# Tuning a minibinder against ribosomal protein bS16

The target is small ribosomal subunit protein bS16 from *Acholeplasma laidlawii*.

Target sequence: MAVKLRLQRFGNHKRPFYRIVAADAKAPRDGKFLEIVGTYEPIKGAVAVDSEKVQAWMNNGAQPTDTVKSLFKKFNVLNK

Starting binder: MNPEEVYEAELEEMYRMGEIIRRMGIRVIVSESDDEVKIFKPGEDDPSHVLLIDVDARTGRPFYELIGADGRVFETASLKAVLREVRRVMGLQ

Predicted starting complex, target first:
């Protein structure tokens, strides 16, 4: 099972809102996930992550997608 | 649709969209491992945008999310609307 840290769409149709989830890479994007590790609010430009959860998943081999990596870098959350 | 069928439908749509966008003259990489359609401006090594695709298990219909490197998001169920937005953000007619 290959685990990714990826965006999952959440919120209403007027306001995009994303969860950052640990999920099986072959699961549907809007399907089951293993754990929620953060949120992304595009309109506010806000990213919030649980750094302990993110670090634990990455230490166990989970890979962030390029989009999640970009968010982590832009909002300086990976270095914490 | 069951989860495997949804995943396969998402994958098929990613490749379809990649081909359509590539025919516009845009460099595109379909990444199965990242579950992303990566879209590049000329001469750039990093994608300027990514296209994410969700397939509704009830209806089998795709939903498109175009996310720019600046964090802006365009979401739509309309194929025509997302293609128009790709042309717009890539500076095409």
């Amino acid at each position: 099972m290959a685990v990714k840290l990826r965006l999952q769409r959440f919120g209403n149709h007027k306001r995009p809102f994303y969860r950052i989830v640990a999920a099986d890479a072959k699961a549907p994007r809007d399907g089951k996930f293993l754990e929620i590790v953060g949120t992304y609010e595009p309109i506010k430009g806000a990213v919030a992550v649980d750094s302990e959860k993110v670090q634990a998943w990455m230490n166990n081999g989970a890979q962030p997608t390029d989009t999640v990596k970009s968010l982590f870098k832009k909002f300086n959350v990976l270095n914490k | 649709m069951n989860p495997e069928e949804v995943y396969e439908a998402e994958l098929e749509e990613m490749y379809r969209m990649g081909e359509i966008i590539r025919r516009m003259g845009i460099r595109v990489i379909v990444s199965e491992s990242d579950d992303e359609v990566k879209i590049f401006k000329p001469g750039e090594d990093d994608p300027s945008h990514v296209l994410l695709i969700d397939v509704d298990a009830r209806t089998g219909r795709p939903f498109y999310e175009l996310i720019g490197a600046d964090g802006r998001v365009f979401e739509t169920a309309s194929l025509k609307a997302v293609l128009r937005e790709v042309r717009r953000v890539m500076g095409l007619q």

Every structure and binding outcome here comes from prediction, and none has been measured.

## The binder's second strand and the loop before it

How does the D35Q mutant compare with the starting binder in affinity?

Result: It is predicted to bind far better, and becomes the current lead. On the binder's second strand, D35 forms salt bridges with target R6 and R29. Glutamine gives these up, stays against R29 and hydrogen bonds to the backbone of target A27. Meanwhile, binder E65 pairs with R29 and binder I67 meets target T67, so a neutral amide may let the wider interface settle better.

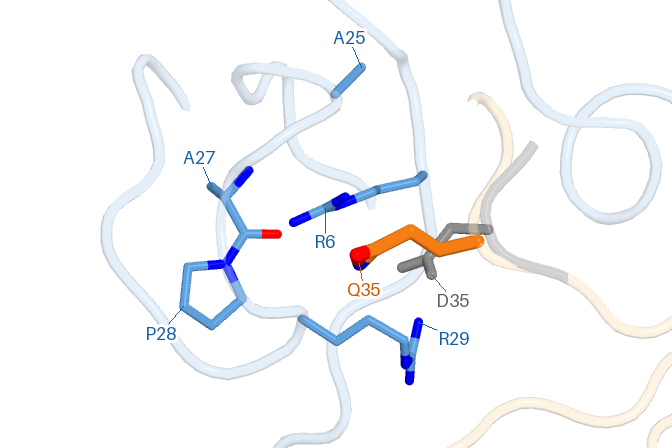
D35Q, with the old side chain gray, the new one orange, and target residues including R6, A27 and R29 blue. The close-ups each come from a single predicted structure, whose polar contacts are dashed; some don't hold up in repeat predictions, and the text doesn't count them.

Would E36R hurt how the binder sticks?

Result: Yes, it is predicted to hurt badly. Binder E36 hydrogen bonds to target T65 and T67, including the T67 backbone. Arginine cannot accept such bonds, a plausible cause, though the mutant's placement is too uncertain to interpret its contacts.

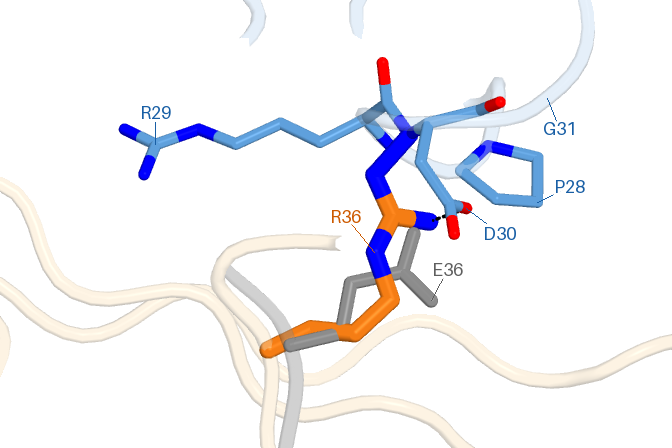
E36R, with the old binder overlaid on the new pose near target P28, R29, D30 and G31.

Does D34S cost any binding?

Result: No, predicted binding holds. In the binder's loop, serine loses the salt bridge to target K4 but still touches T65 and bonds to the D66 backbone. Removing a negative charge beside target D66 may offset the loss. With nothing gained, the lead keeps D34.

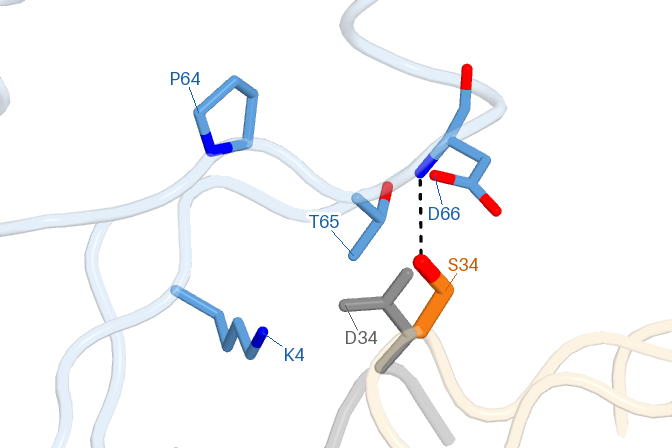
D34S beside target K4, T65 and D66.

## The binder's central strands and helices

Is binding increased, decreased or unchanged by E65M?

Result: Essentially unchanged in the prediction, so the lead stands. On the binder's fourth strand, methionine lies against target R9 and Y18 as glutamate does, without the hydrogen bond to Y18 or the salt bridge to R29. The charge at this position appears dispensable.

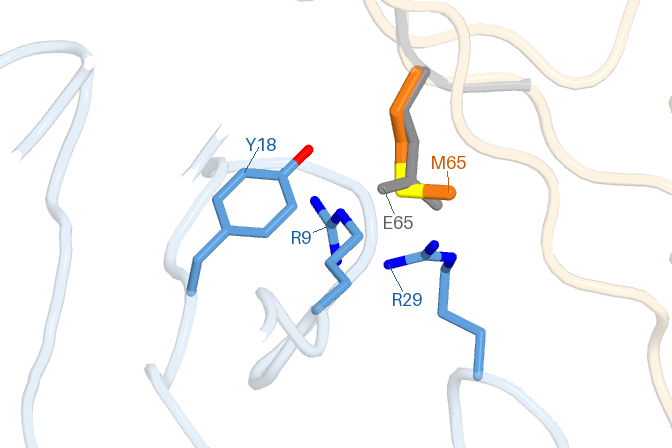
E65M with target R9, Y18 and R29.

What is the call on Y7W: keep, cut or indifferent?

Result: Cut; modelled binding worsens. Y7, in the binder's first helix, rests against target K26 and P28. Tryptophan retains K26 and adds a hydrogen bond to the target A25 backbone, but leaves P28. The larger ring may fit this target loop less well.

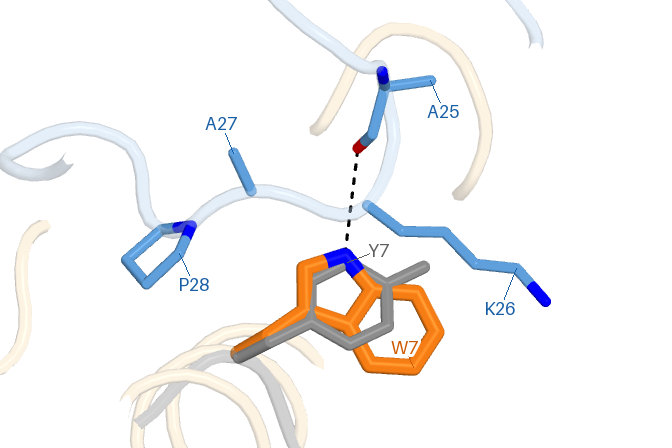
Y7W next to target A25, K26, A27 and P28.

How does R84E compare with the current lead?

Result: It matches the lead closely in predicted affinity and is not kept. Neither side chain at this site in the binder's second helix makes lasting contact with the target, which probably explains why even a charge reversal matters so little.

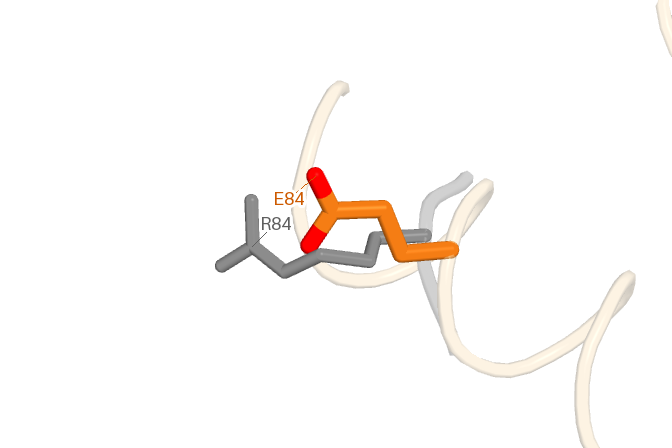
R84E, with no target residue near enough to draw.

Would D54E weaken the binder's hold?

Result: Yes, a large loss is expected. D54, on the binder's third strand, forms a salt bridge with target R29. The longer glutamate pairs with target R9 instead and presses against the negatively charged D30, while binder E36 loses its bond to target T65. The extra reach seems to put the charge in a less suitable place.

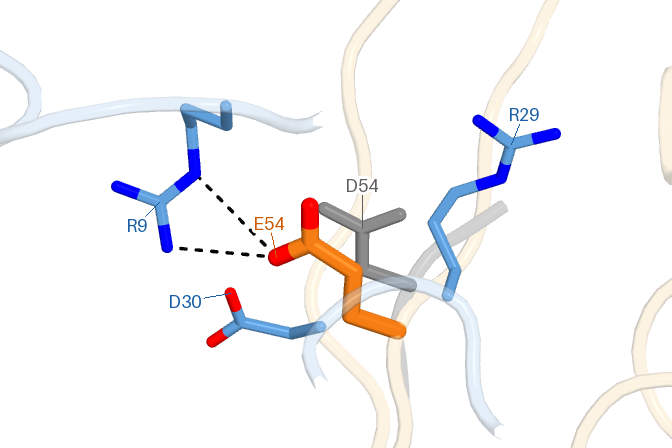
D54E among target R9, R29 and D30.

Is there a binding cost to I53W?

Result: Yes, much of the predicted binding is lost. Either residue at this third-strand position only grazes target R29, so direct contacts do not explain the drop. Binder E10 and Q35 both change how they meet R29, hinting that the bulky ring acts indirectly.

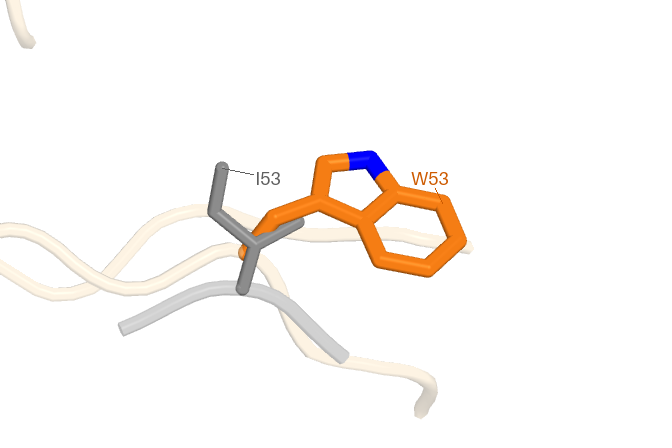
I53W, with no target residue within drawing range.

Does E65Q leave binding increased, decreased or unchanged?

Result: Increased, by prediction, and the swap joins D35Q in the current lead. Glutamine loses the salt bridge to target R29 but still lies against target Y18 and hydrogen bonds to it. Methionine drops both the charge and that bond and only breaks even, so the useful combination may be a neutral side chain that can still hydrogen bond.

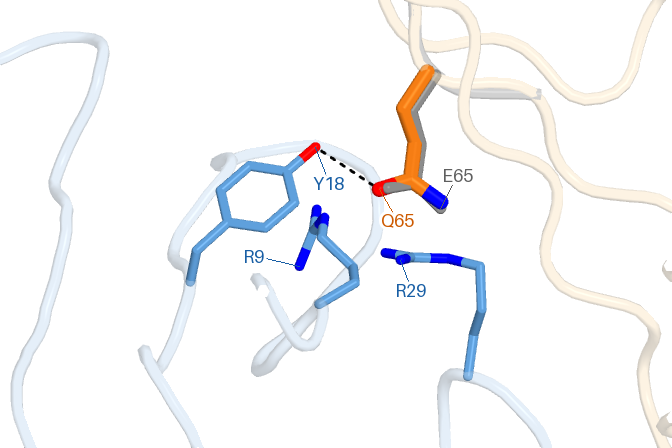
E65Q facing target R9, Y18 and R29.

## The binder's loops and nearby strand positions

Keep, cut or indifferent: where does G60A fall?

Result: Indifferent; computed binding is flat, and glycine stays. Position 60 on the binder's fourth strand has no consistent target partner with either residue, and the added methyl group changes no contacts elsewhere.

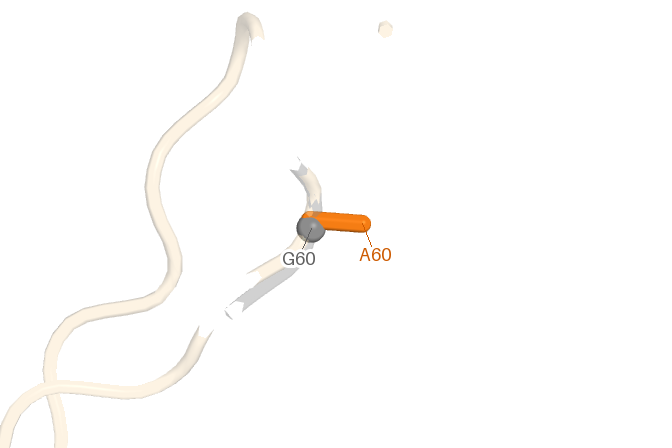
G60A, with no target residue close enough to show.

How does D34L measure up against the current lead?

Result: Its predicted affinity is about the same, so D34 remains. Leucine trades the salt bridge to target K4 and the bond to the D66 backbone for simple contact with K4 and T65. Like serine, it removes a charge near target D66, which may compensate. Acidic, small polar and hydrophobic residues all seem workable here.

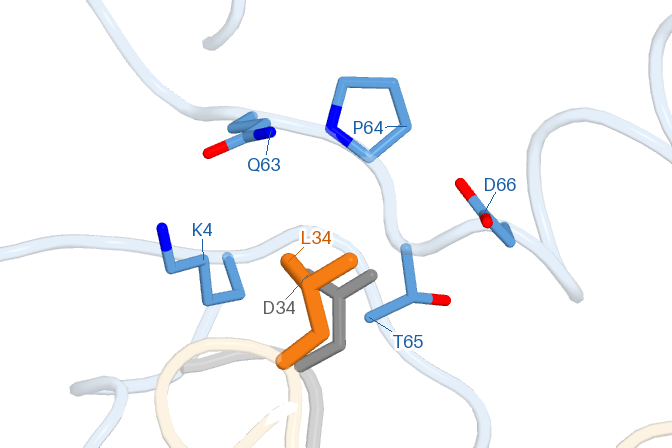
D34L alongside target K4, T65 and D66.

Would D54A hurt binding?

Result: Yes, though the predicted loss is slight. Alanine touches target R29 but cannot form the salt bridge, and binder Q65 loses its bond to target Y18. Relief from repulsion by target D30 may soften the cost. Shortening this aspartate appears much safer than lengthening it, but the lead keeps D54.

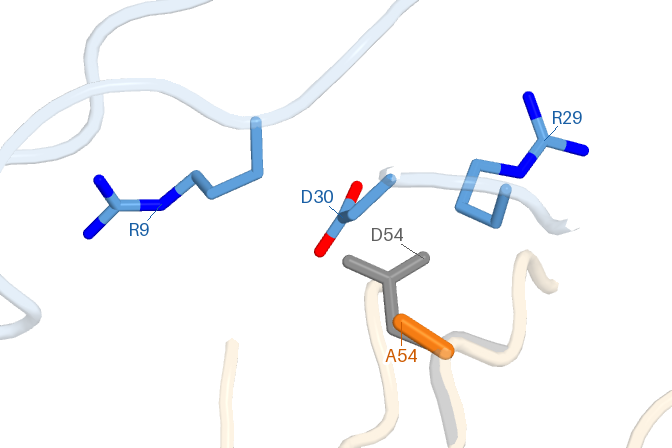
D54A near target R9, R29 and D30.

Does E32A cost anything at the interface?

Result: No, binding is expected to hold, and the lead is unchanged. This binder loop residue only brushes target A25 before and after, so its charge probably contributes little.

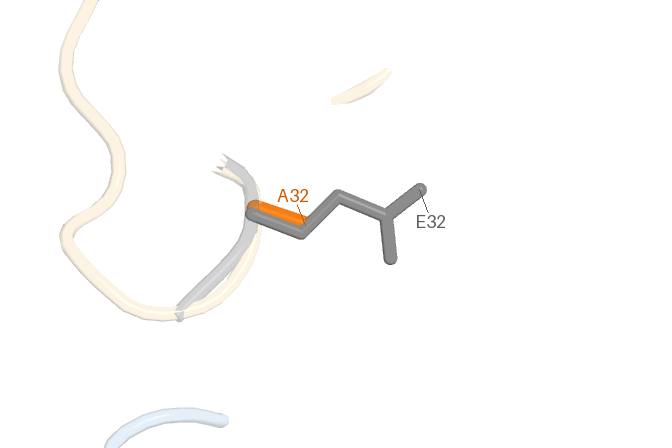
E32A, with no target residue near enough to appear.

## The patch around target R9 and Y18

How would you classify binding after E75A: increased, decreased or unchanged?

Result: Decreased, and sharply so in the prediction. E75, on the binder's fifth strand, lies against target R9 and P16, forms a salt bridge with R9 and hydrogen bonds to Y18. Alanine scarcely reaches R9. It removes bulk and polar bonds together, so this mutant alone cannot say which matters more.

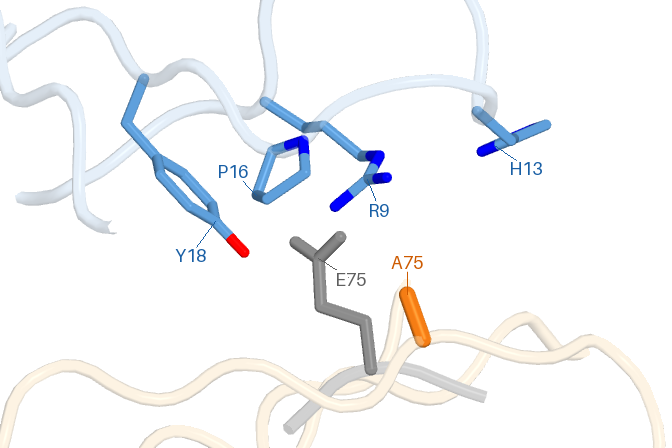
E75A opposite target R9, H13, P16 and Y18.

What is the verdict on E75F: keep, cut or indifferent?

Result: Cut; predicted binding is far worse. Phenylalanine contacts target R9 and P16 and reaches H13 too, but offers neither the salt bridge nor the bond to Y18. Taken with alanine, this suggests that the site needs glutamate's polar bonds and that filling the space is not enough.

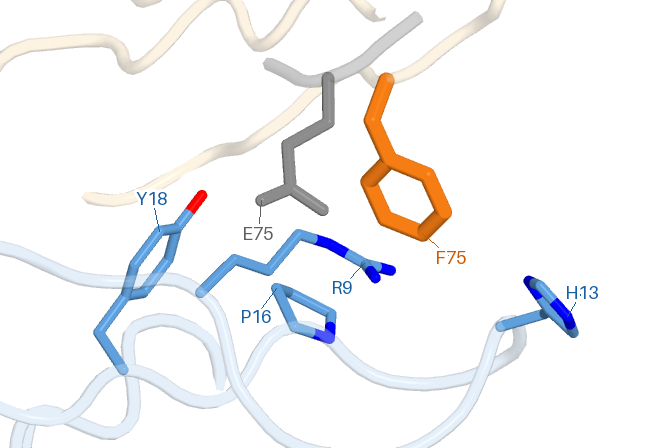
E75F with target R9, H13, P16 and Y18.

Where does Q65D stand relative to the current lead?

Result: It falls far short in modelled affinity. Aspartate keeps a hydrogen bond to target Y18 but no longer nestles against it. Both it and binder D54 now pair with target R9, while binder Q35 and E10 lose side-chain packing with target R29. Glutamate, methionine and glutamine all rest on Y18, so length may matter more here than new salt bridges.

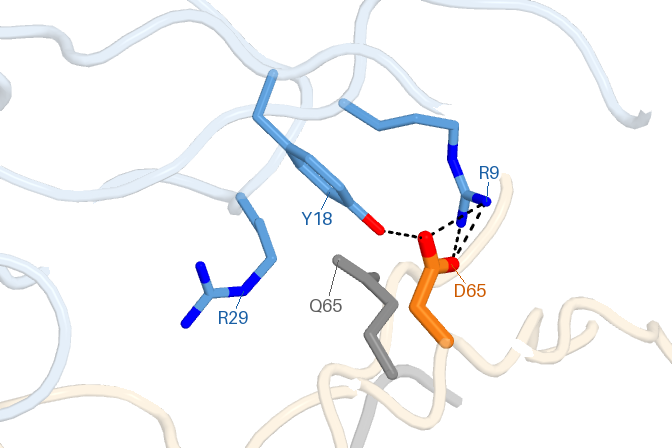
Q65D beside target R9, Y18 and R29.

## The binder's second and third strands

Would Q35N hurt how the binder sticks?

Result: No, it is predicted to have no real effect, and Q35 stays. The shorter asparagine still leans on target R29. Since it resembles the original aspartate in size yet performs like glutamine, the earlier gain probably owes more to removing charge than to adding length.

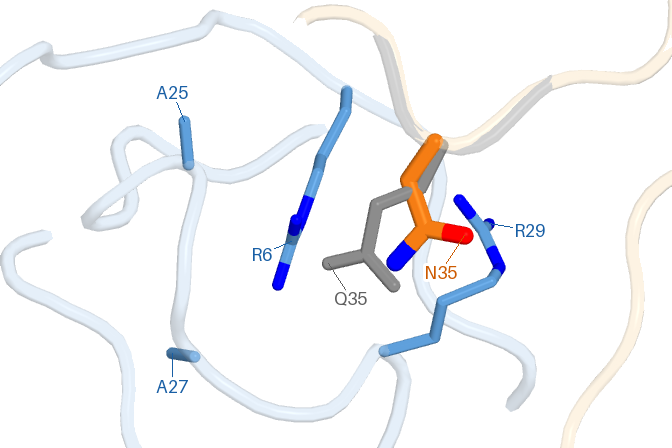
Q35N near target R6, A25, A27 and R29.

Does V50F cost any binding?

Result: No, it gains predicted binding and is carried forward. On the binder's third strand, valine hardly reaches target T67. Phenylalanine spreads across D66, T67 and S70 of the target helix, and binder L52 gains contact with target L7. The ring likely covers surface that valine leaves open.

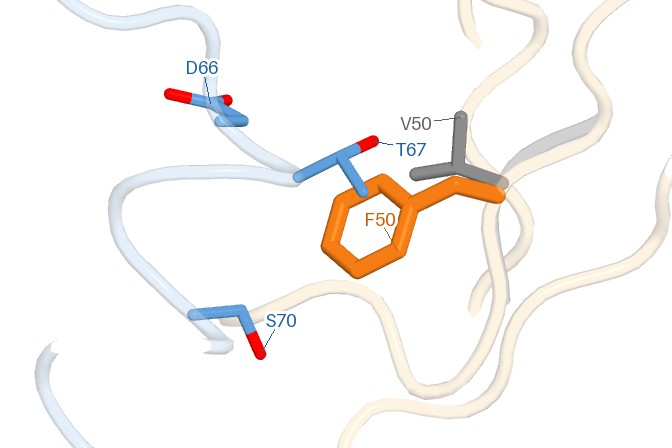
V50F against target D66, T67 and S70.

## The whole interface

The best design combines D35Q, E65Q and V50F. It is predicted to bind far better than the starting binder, with a confidently modelled interface.

Final binder: MNPEEVYEAELEEMYRMGEIIRRMGIRVIVSESDQEVKIFKPGEDDPSHFLLIDVDARTGRPFYQLIGADGRVFETASLKAVLREVRRVMGLQ

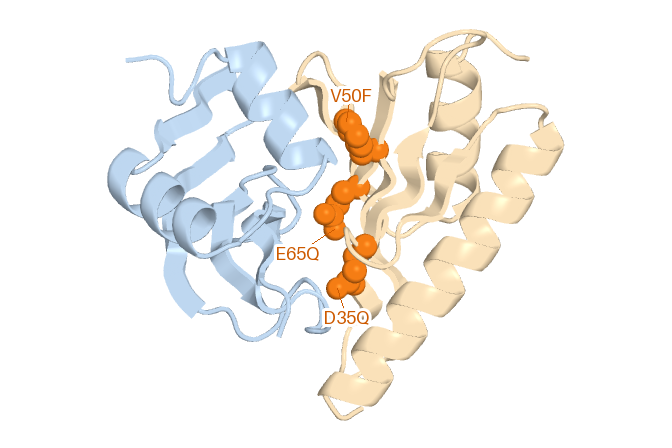
The final complex, with the target pale blue, the binder pale orange and the side chains from D35Q, V50F and E65Q as orange spheres.

What does this target want from a binder? The predictions favor acids in particular places. Binder E75 suits target R9 and Y18, and binder E36 suits target T65 and T67, although only arginine was tried in its place. At binder position 54, a short aspartate pairing with target R29 gives a small predicted edge over alanine.

Despite the nearby target arginines, the predictions favor neutral amides at binder positions 35 and 65: glutamine or asparagine at 35 against target R29, and glutamine at 65 against target Y18. They also favor phenylalanine at 50 over the target helix, and tyrosine over tryptophan at 7, where the binder's first helix meets the target's K26–R29 loop. Binder positions 32, 34, 60 and 84 tolerate the swaps tried.

The predictions argue against reversing the charge at binder position 36, making 75 nonpolar, lengthening the acid at 54, placing aspartate at 35 or 65, and putting tryptophan at 53. Across these mutants, an added salt bridge is not by itself a sign of better predicted binding.